Interviewer: The target is a DNA-binding transcriptional regulator, or one domain of it: MSQLSRLIAILTLLKSKRLLTANELAQKFDVSIRTIYRDIRKLEEAGVPVTTIEGRGYSLMEGYQVAPVQFTEKQANALITAQHLVNQTKDISFVEDFKEALTKIKSVFRSSIQEKSELLDSKIHIFNNNYENISSNALSEIQLAITNFNYVEINYCKANDTNISFRKIEPYAFYSTNHKWILIAWCHLRDEYRAFRIDRIQHFKILNNTFEDRKFNLQTYFQSCPYNGK

The starting design is an 86-residue minibinder: GSQIVETKYGRVEAELLDGGKTLKVTVFAESEEDTLGLMEYVRDLAIDNDDGDYATKVSPPNPDKYDRTLIFKTDDSSFKLNFKKA

Here is the predicted structure of the unmutated complex.
Amino acid sequence: MSQLSRLIAILTLLKSKRLLTANELAQKFDVSIRTIYRDIRKLEEAGVPVTTIEGRGYSLMEGYQVAPVQFTEKQANALITAQHLVNQTKDISFVEDFKEALTKIKSVFRSSIQEKSELLDSKIHIFNNNYENISSNALSEIQLAITNFNYVEINYCKANDTNISFRKIEPYAFYSTNHKWILIAWCHLRDEYRAFRIDRIQHFKILNNTFEDRKFNLQTYFQSCPYNGK
Amino acid sequence: GSQIVETKYGRVEAELLDGGKTLKVTVFAESEEDTLGLMEYVRDLAIDNDDGDYATKVSPPNPDKYDRTLIFKTDDSSFKLNFKKA
């Protein structure tokens, strides 16, 4: 670990902990105590207000804030690439929310990284191989309902029928396969867990009232959803 | 109707019951990993067969074999046996 990297790591630890000893830092970074004394002196020379308590521990002066850590070029590249992968989901709400979030994140990139990330954006293409062209617009809002335990009302259109079925549901989870999003929800019409394709939800309304969690577990649902001969 | 599909993970046997309102699928593989892959493939096939909303049931693991059965049930729609193309 370079001295600069160690100095930044020490600063991060001091921000996260009230007091750290030279011995704790020396052990953490596998260096001598004398090296830690020198590191602390360098932080002080750089204007970091390190407080020494009783000659035995270090803390940051109360109220001092460390500037946010910037993204590396590799991290920025990962985010740019992820946007292209997200576009494959074909859910308009999710794609737009991710795009807005990424725009905010790009605004904190250093200018050199911003230029390189714009270049990389033009160098990525993902083909949509032989699947049906489907879309939906419900993923972001129903995700909020899942995490806030809100009831949802949906108008659900069957694939082979223009008739619309109204449902009140308790949304629990999503899975995605073959470019389709599936909502797993307790359906009050059927009084059981049902799988819904979200591209078949024509309208939905998130209700203010909440449901009590039935202790749904997604892994159990996939692996041991009991076969009951009713 | 029924359909058998051979895949690189193993064999899938599908059967329509109850006038197409129940799709019963049994997967046959030589390992747990391949069985889980086949079950994912089967869920893809159920989605692609133009059903409404549906309930899913999965048989418990067999201690002596890796075979698993998935049951998909719908109320106001039906399943099709057309697993290779939408």

How does it sit on the target?

Designer: Its first helix lays Arg43, Asp44, Ile47 and Asp48 against the target. In the following loop, Asp53 pairs with target Arg167 and Arg194, and the backbone of Tyr54, in the binder's fourth strand, bonds to that of target Ala195. Another loop brings Asp75 and Asp76 to target Arg190. Every structure and effect here is computed rather than measured.

Interviewer: Does Ile47→Val in the binder improve predicted binding?

Designer: Yes, it does. On the helix, isoleucine rests against target Lys180, Ile182 and Arg197. Valine keeps the first two and trades Arg197 for Thr177, so the shorter branched side chain may fit this patch more comfortably. This variant becomes the parent, the design the next trial builds on and is compared with.

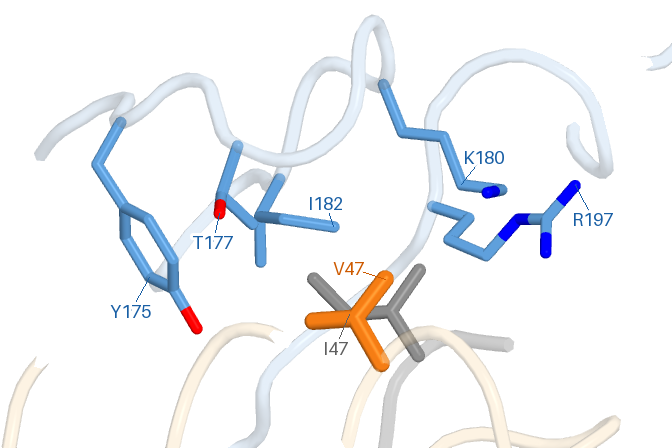
Ile47→Val, with the old side chain gray, the new one orange, and target residues including Thr177, Lys180, Ile182 and Arg197 blue. Dashes in these pictures mark polar contacts in a single prediction; the text follows the consensus of the predictions, so the two can differ.

Interviewer: Should Tyr54→Val with Ala55→Tyr bind worse than the parent?

Designer: Yes, far worse, by prediction. In the parent, these strand residues lie against target Ala195 and Arg194 respectively. The variant cannot be placed reliably, so there are no new contacts to read. A ring replacing alanine might crowd the strand, but the trial doesn't separate the two changes.

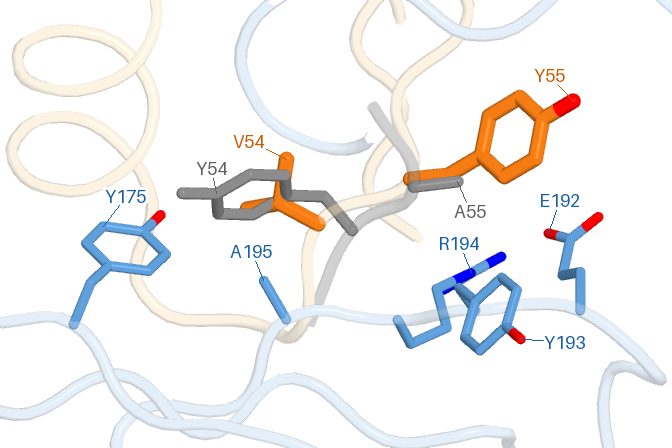
Tyr54→Val and Ala55→Tyr beside target Glu192, Arg194 and Ala195.

Interviewer: In which direction does Asp50→Ser push binding?

Designer: Upward, in the prediction. Either residue at this loop position bonds to target Arg200 through its backbone, so that contact doesn't explain the gain. Binder Ala55 picks up a contact with target Glu192, suggesting the loop may settle a little differently. Ser50 joins the parent.

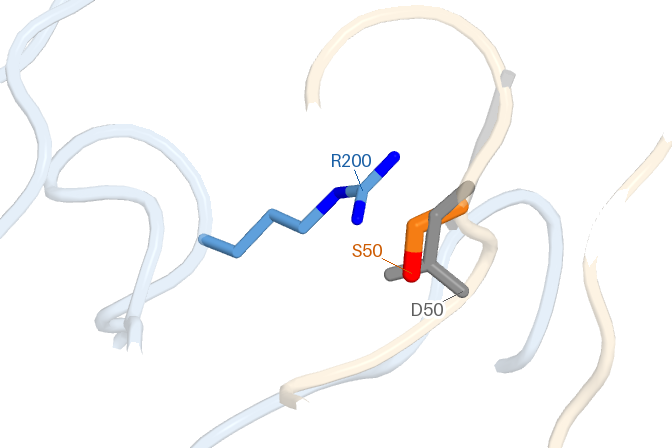
Asp50→Ser beside target Arg200.

Interviewer: Does Lys57→Arg with Asp76→Asn leave binding unchanged?

Designer: No, predicted binding goes down. On the fourth strand, Arg57 exchanges lysine's contact with target Cys225 for a salt bridge to Glu192 and a hydrogen bond to the Lys230 backbone. In the loop, Asn76 keeps its backbone bond to target Lys158 but loses the salt bridge to Arg190. That loss may outweigh the gains, though neither change is tried alone. Both are dropped.

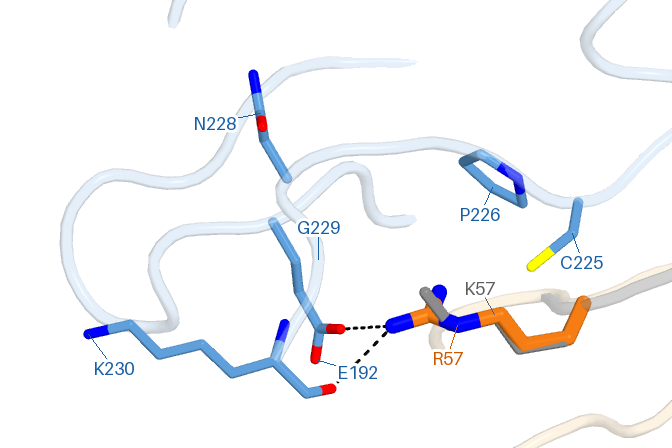
Lys57→Arg with target Glu192, Cys225 and Lys230.

Interviewer: Suppose I'm deciding whether to order Asp44→Ala. Does it bind better or worse than the parent?

Designer: Neither; it is expected to be about the same. This helix position loses its hydrogen bond to target Thr177 but still touches that residue, while binder Val58 gains a contact with target Gln223. The hydrogen bond appears dispensable. The parent stays as it is.

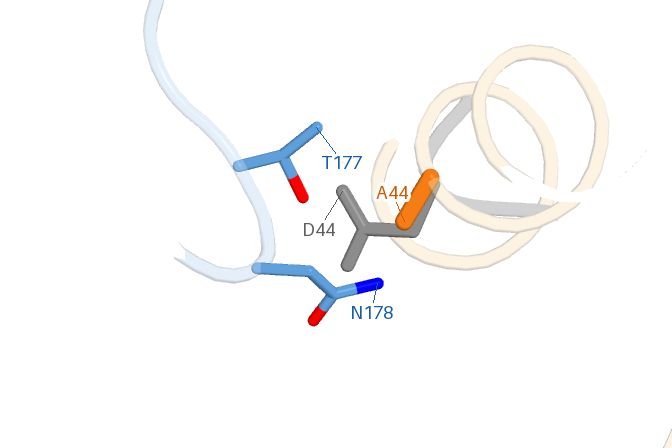
Asp44→Ala beside target Thr177 and Asn178.

Interviewer: Does Arg43→Lys with Asp53→Tyr make the binder stickier?

Designer: No, it is predicted to be far less sticky, and no trustworthy bound arrangement emerges. In the parent, Arg43 leans on target Phe222 and bonds to its backbone, while Asp53 pairs with target Arg167 and Arg194. Lysine has less reach than arginine, and tyrosine lacks aspartate's charge, so either change could contribute.

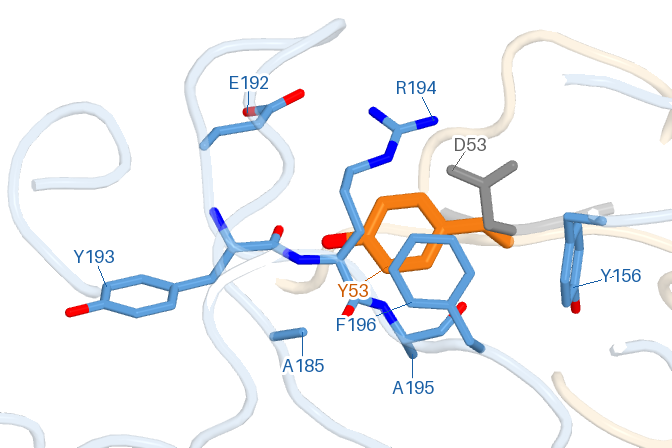
Asp53→Tyr laid onto the parent's pose, with target Tyr156, Arg194 and Phe196.

Interviewer: Does Asp48→Glu improve binding?

Designer: No, it's roughly neutral in the prediction. Both acids reach from the helix to hydrogen-bond with target Asn178 and form a salt bridge with Lys180. The site seems to tolerate the extra length, and the parent keeps Asp48.

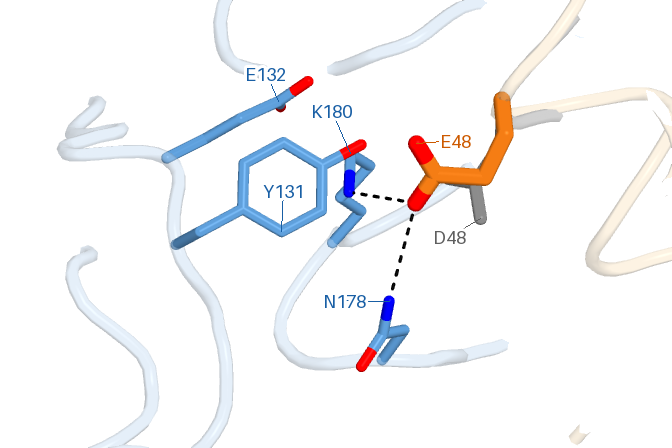
Asp48→Glu with target Glu132, Asn178 and Lys180.

Interviewer: Should the Asp53→Val variant bind worse than the parent?

Designer: Yes, computed binding is far worse. Valine still touches target Tyr156, Arg167, Arg194 and Phe196, but the salt bridges and the backbone hydrogen bond to Arg194 are gone. Filling this site is apparently not enough: the arginines seem to need a negative partner.

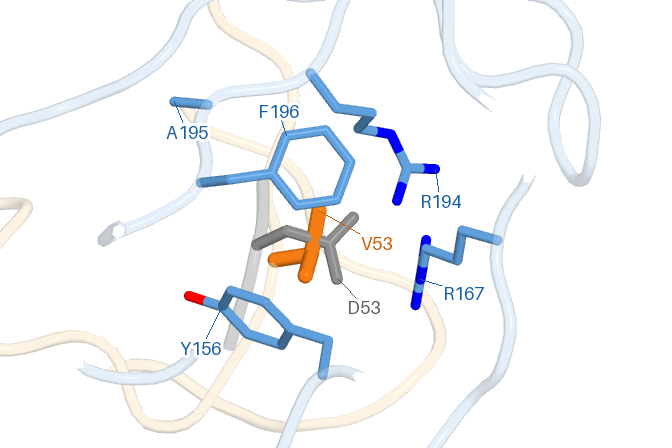
Asp53→Val among target Tyr156, Arg167, Arg194 and Phe196.

Interviewer: Which way does Asp53→Lys push binding?

Designer: Steeply downward, as modelled. The binder has no dependable placement, so the reason is an inference: lysine would bring a positive charge to target Arg167 and Arg194, where aspartate offers a negative one. Losing the acid is common to the tyrosine, valine and lysine variants. Asp53 stays.

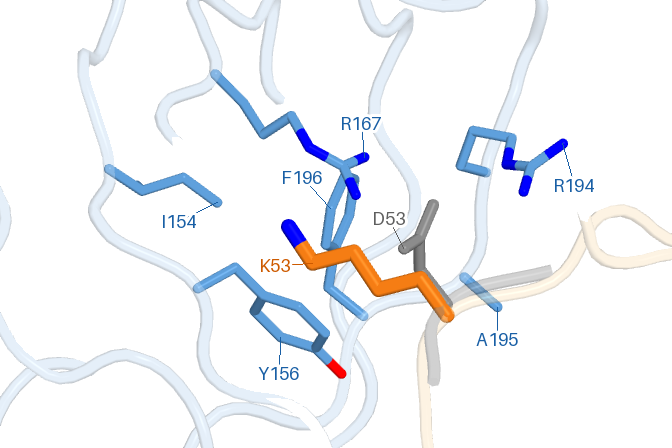
Asp53→Lys laid onto the parent's pose, with target Tyr156, Arg167 and Arg194.

Interviewer: Does Tyr54→Trp leave binding unchanged?

Designer: Yes, predicted binding is about unchanged. Tryptophan preserves the backbone pairing with target Ala195, and its larger ring also reaches Ile182 and Arg197. Elsewhere, binder Asp51 meets target Ala159, while binder Ala55 leaves target Glu192. The added contact brings no clear benefit, so Tyr54 stays.

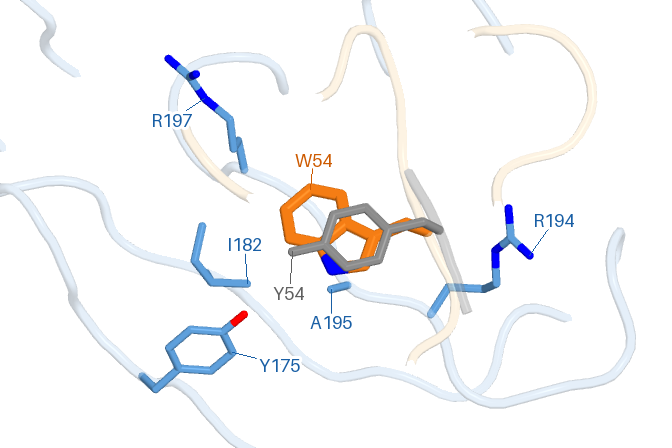
Tyr54→Trp with target Ile182, Ala195 and Arg197.

Interviewer: If I order Asp44→Ala with Lys57→Tyr, should I expect better or worse binding than the parent's?

Designer: Better; predicted binding improves. Ala44 again touches target Thr177 without the hydrogen bond. Where Lys57 meets target Cys225, tyrosine lies against Pro226 and Tyr227 and hydrogen-bonds to Glu192. An aromatic ring suits such neighbours, and its hydroxyl can donate to an acid. Since Asp44→Ala alone is neutral on the same parent, Tyr57 probably supplies the gain. Both changes carry forward.

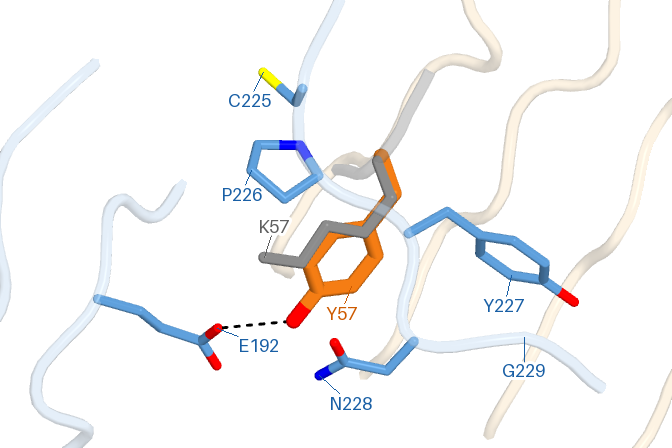
Lys57→Tyr with target Glu192, Cys225, Pro226 and Tyr227.

Interviewer: Does Arg43→Gly make the binder stickier?

Designer: No, less sticky, by prediction. Arginine's contact with target Phe222 and its bond to that backbone vanish, and glycine makes no lasting contact. It may also loosen the helix. Binder Val47, Asp51 and Ala55 gain contacts with target Tyr175, Ala159 and Arg194 respectively, but these apparently don't compensate. Arg43 stays.

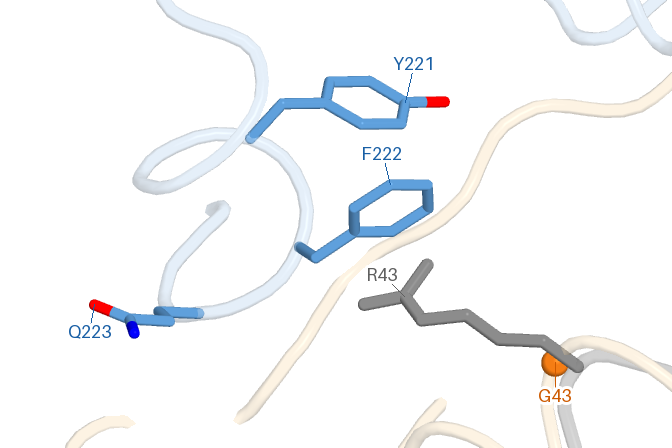
Arg43→Gly beside target Tyr221, Phe222 and Gln223.

Interviewer: Does Leu17→Gln improve binding?

Designer: No, the computed effect is roughly neutral. Neither residue at this position on the binder's second strand consistently reaches the target, which probably explains why. The parent keeps leucine.

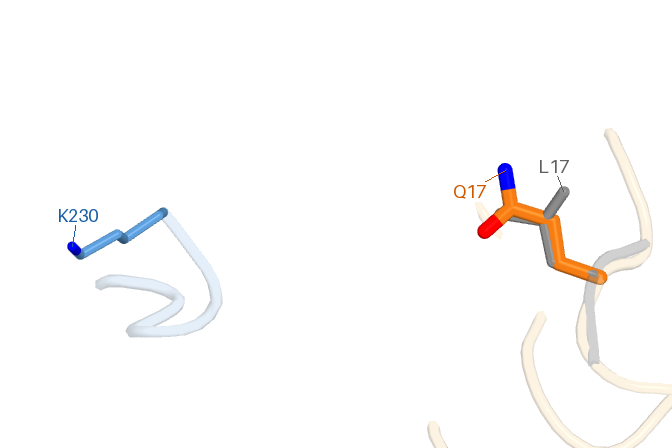
Leu17→Gln, shown with target Lys230.

Interviewer: For deciding what to keep, should Asp51→Ala bind worse than the parent?

Designer: No, it is predicted to bind about the same. The loop's backbone still bonds to that of target Ala159 and adds a bond to Arg200. Unlike Asp53, this aspartate seems to work through its main chain, which alanine also provides. The change isn't kept.

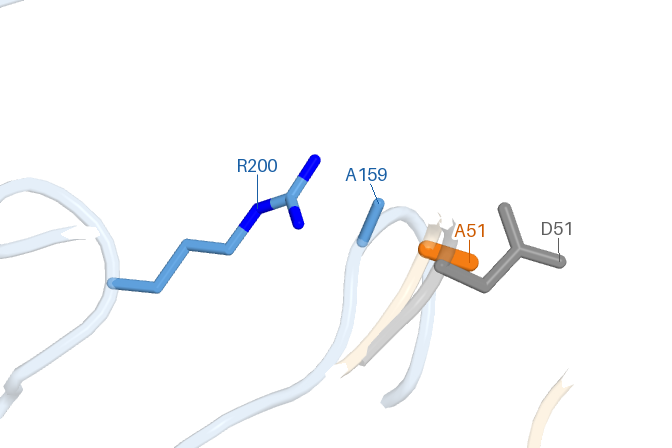
Asp51→Ala with target Ala159 and Arg200.

Interviewer: In which direction does Leu36→Asn move binding?

Designer: Nowhere much; the prediction stays put. Leucine at this helix position has no persistent contact, and asparagine only grazes target Gln223, probably too lightly to matter. Leu36 stays.

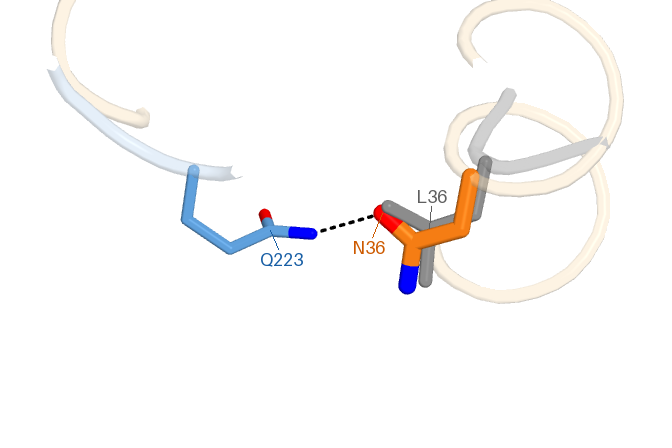
Leu36→Asn, shown with target Gln223.

Interviewer: Does Ala44→Leu with Asp75→Arg leave binding unchanged?

Designer: No, modelled binding goes down. On the helix, Leu44 touches target Asn178 instead of Thr177. In the loop, Arg75 gains a salt bridge to target Glu192, but puts a positive charge beside Arg190 and Arg194, aspartate's salt-bridge partners. Binder Tyr57 also loses target Pro226, while binder Ala55 gains Arg194. Repulsion is a plausible cause, though leucine may share the blame. Neither change is kept.

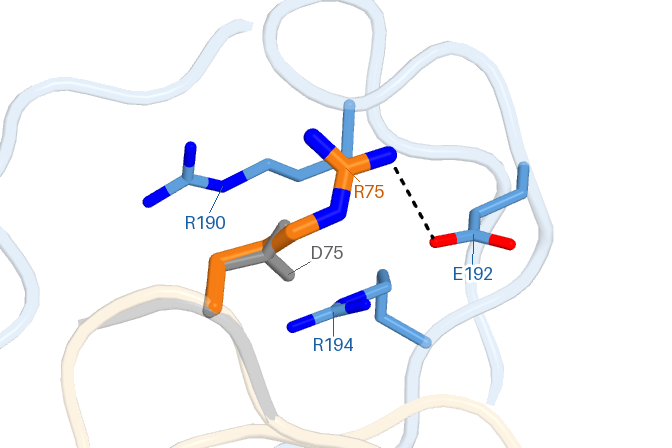
Asp75→Arg with target Arg190, Glu192 and Arg194.

Interviewer: Which design ranks best overall?

Designer: The one carrying Asp44→Ala, Ile47→Val, Asp50→Ser and Lys57→Tyr. It is predicted to bind far better than the start, with a confidently modelled interface. Its sequence is: GSQIVETKYGRVEAELLDGGKTLKVTVFAESEEDTLGLMEYVRALAVDNSDGDYATYVSPPNPDKYDRTLIFKTDDSSFKLNFKKA

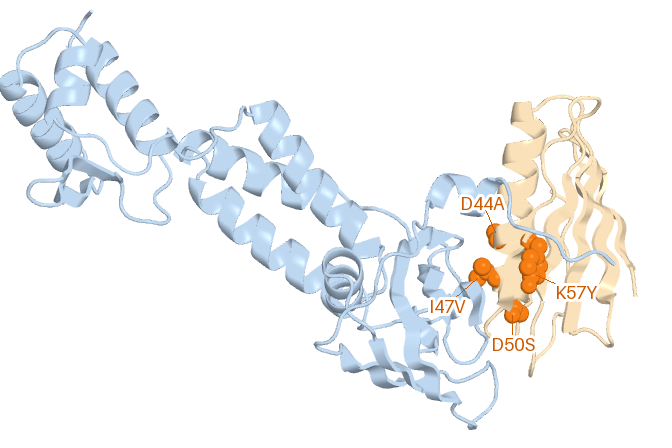
The whole final complex, with the target pale blue, the binder pale orange and the side chains that differ from the start as orange spheres.

Interviewer: What does this target want from a binder?

Designer: The predictions favor acids facing its basic residues: above all Asp53 against target Arg167 and Arg194, probably Asp75 and Asp76 near Arg190, and either acid at binder position 48 beside target Lys180. On the helix, they favor Arg43 against target Phe222 and a compact valine at 47 against target Ile182, while alanine suffices at 44. They prefer serine to aspartate at loop position 50. Along the binder's strand, tyrosine or tryptophan serves at 54, whose backbone pairs with target Ala195, and Tyr57 suits target Glu192, Pro226 and Tyr227.

They argue most clearly against a neutral or positive residue at binder position 53, and also against glycine at 43. On the weaker evidence of paired changes, they discourage removing the acids at 75 and 76, or combining valine at 54 with a bulky ring at 55.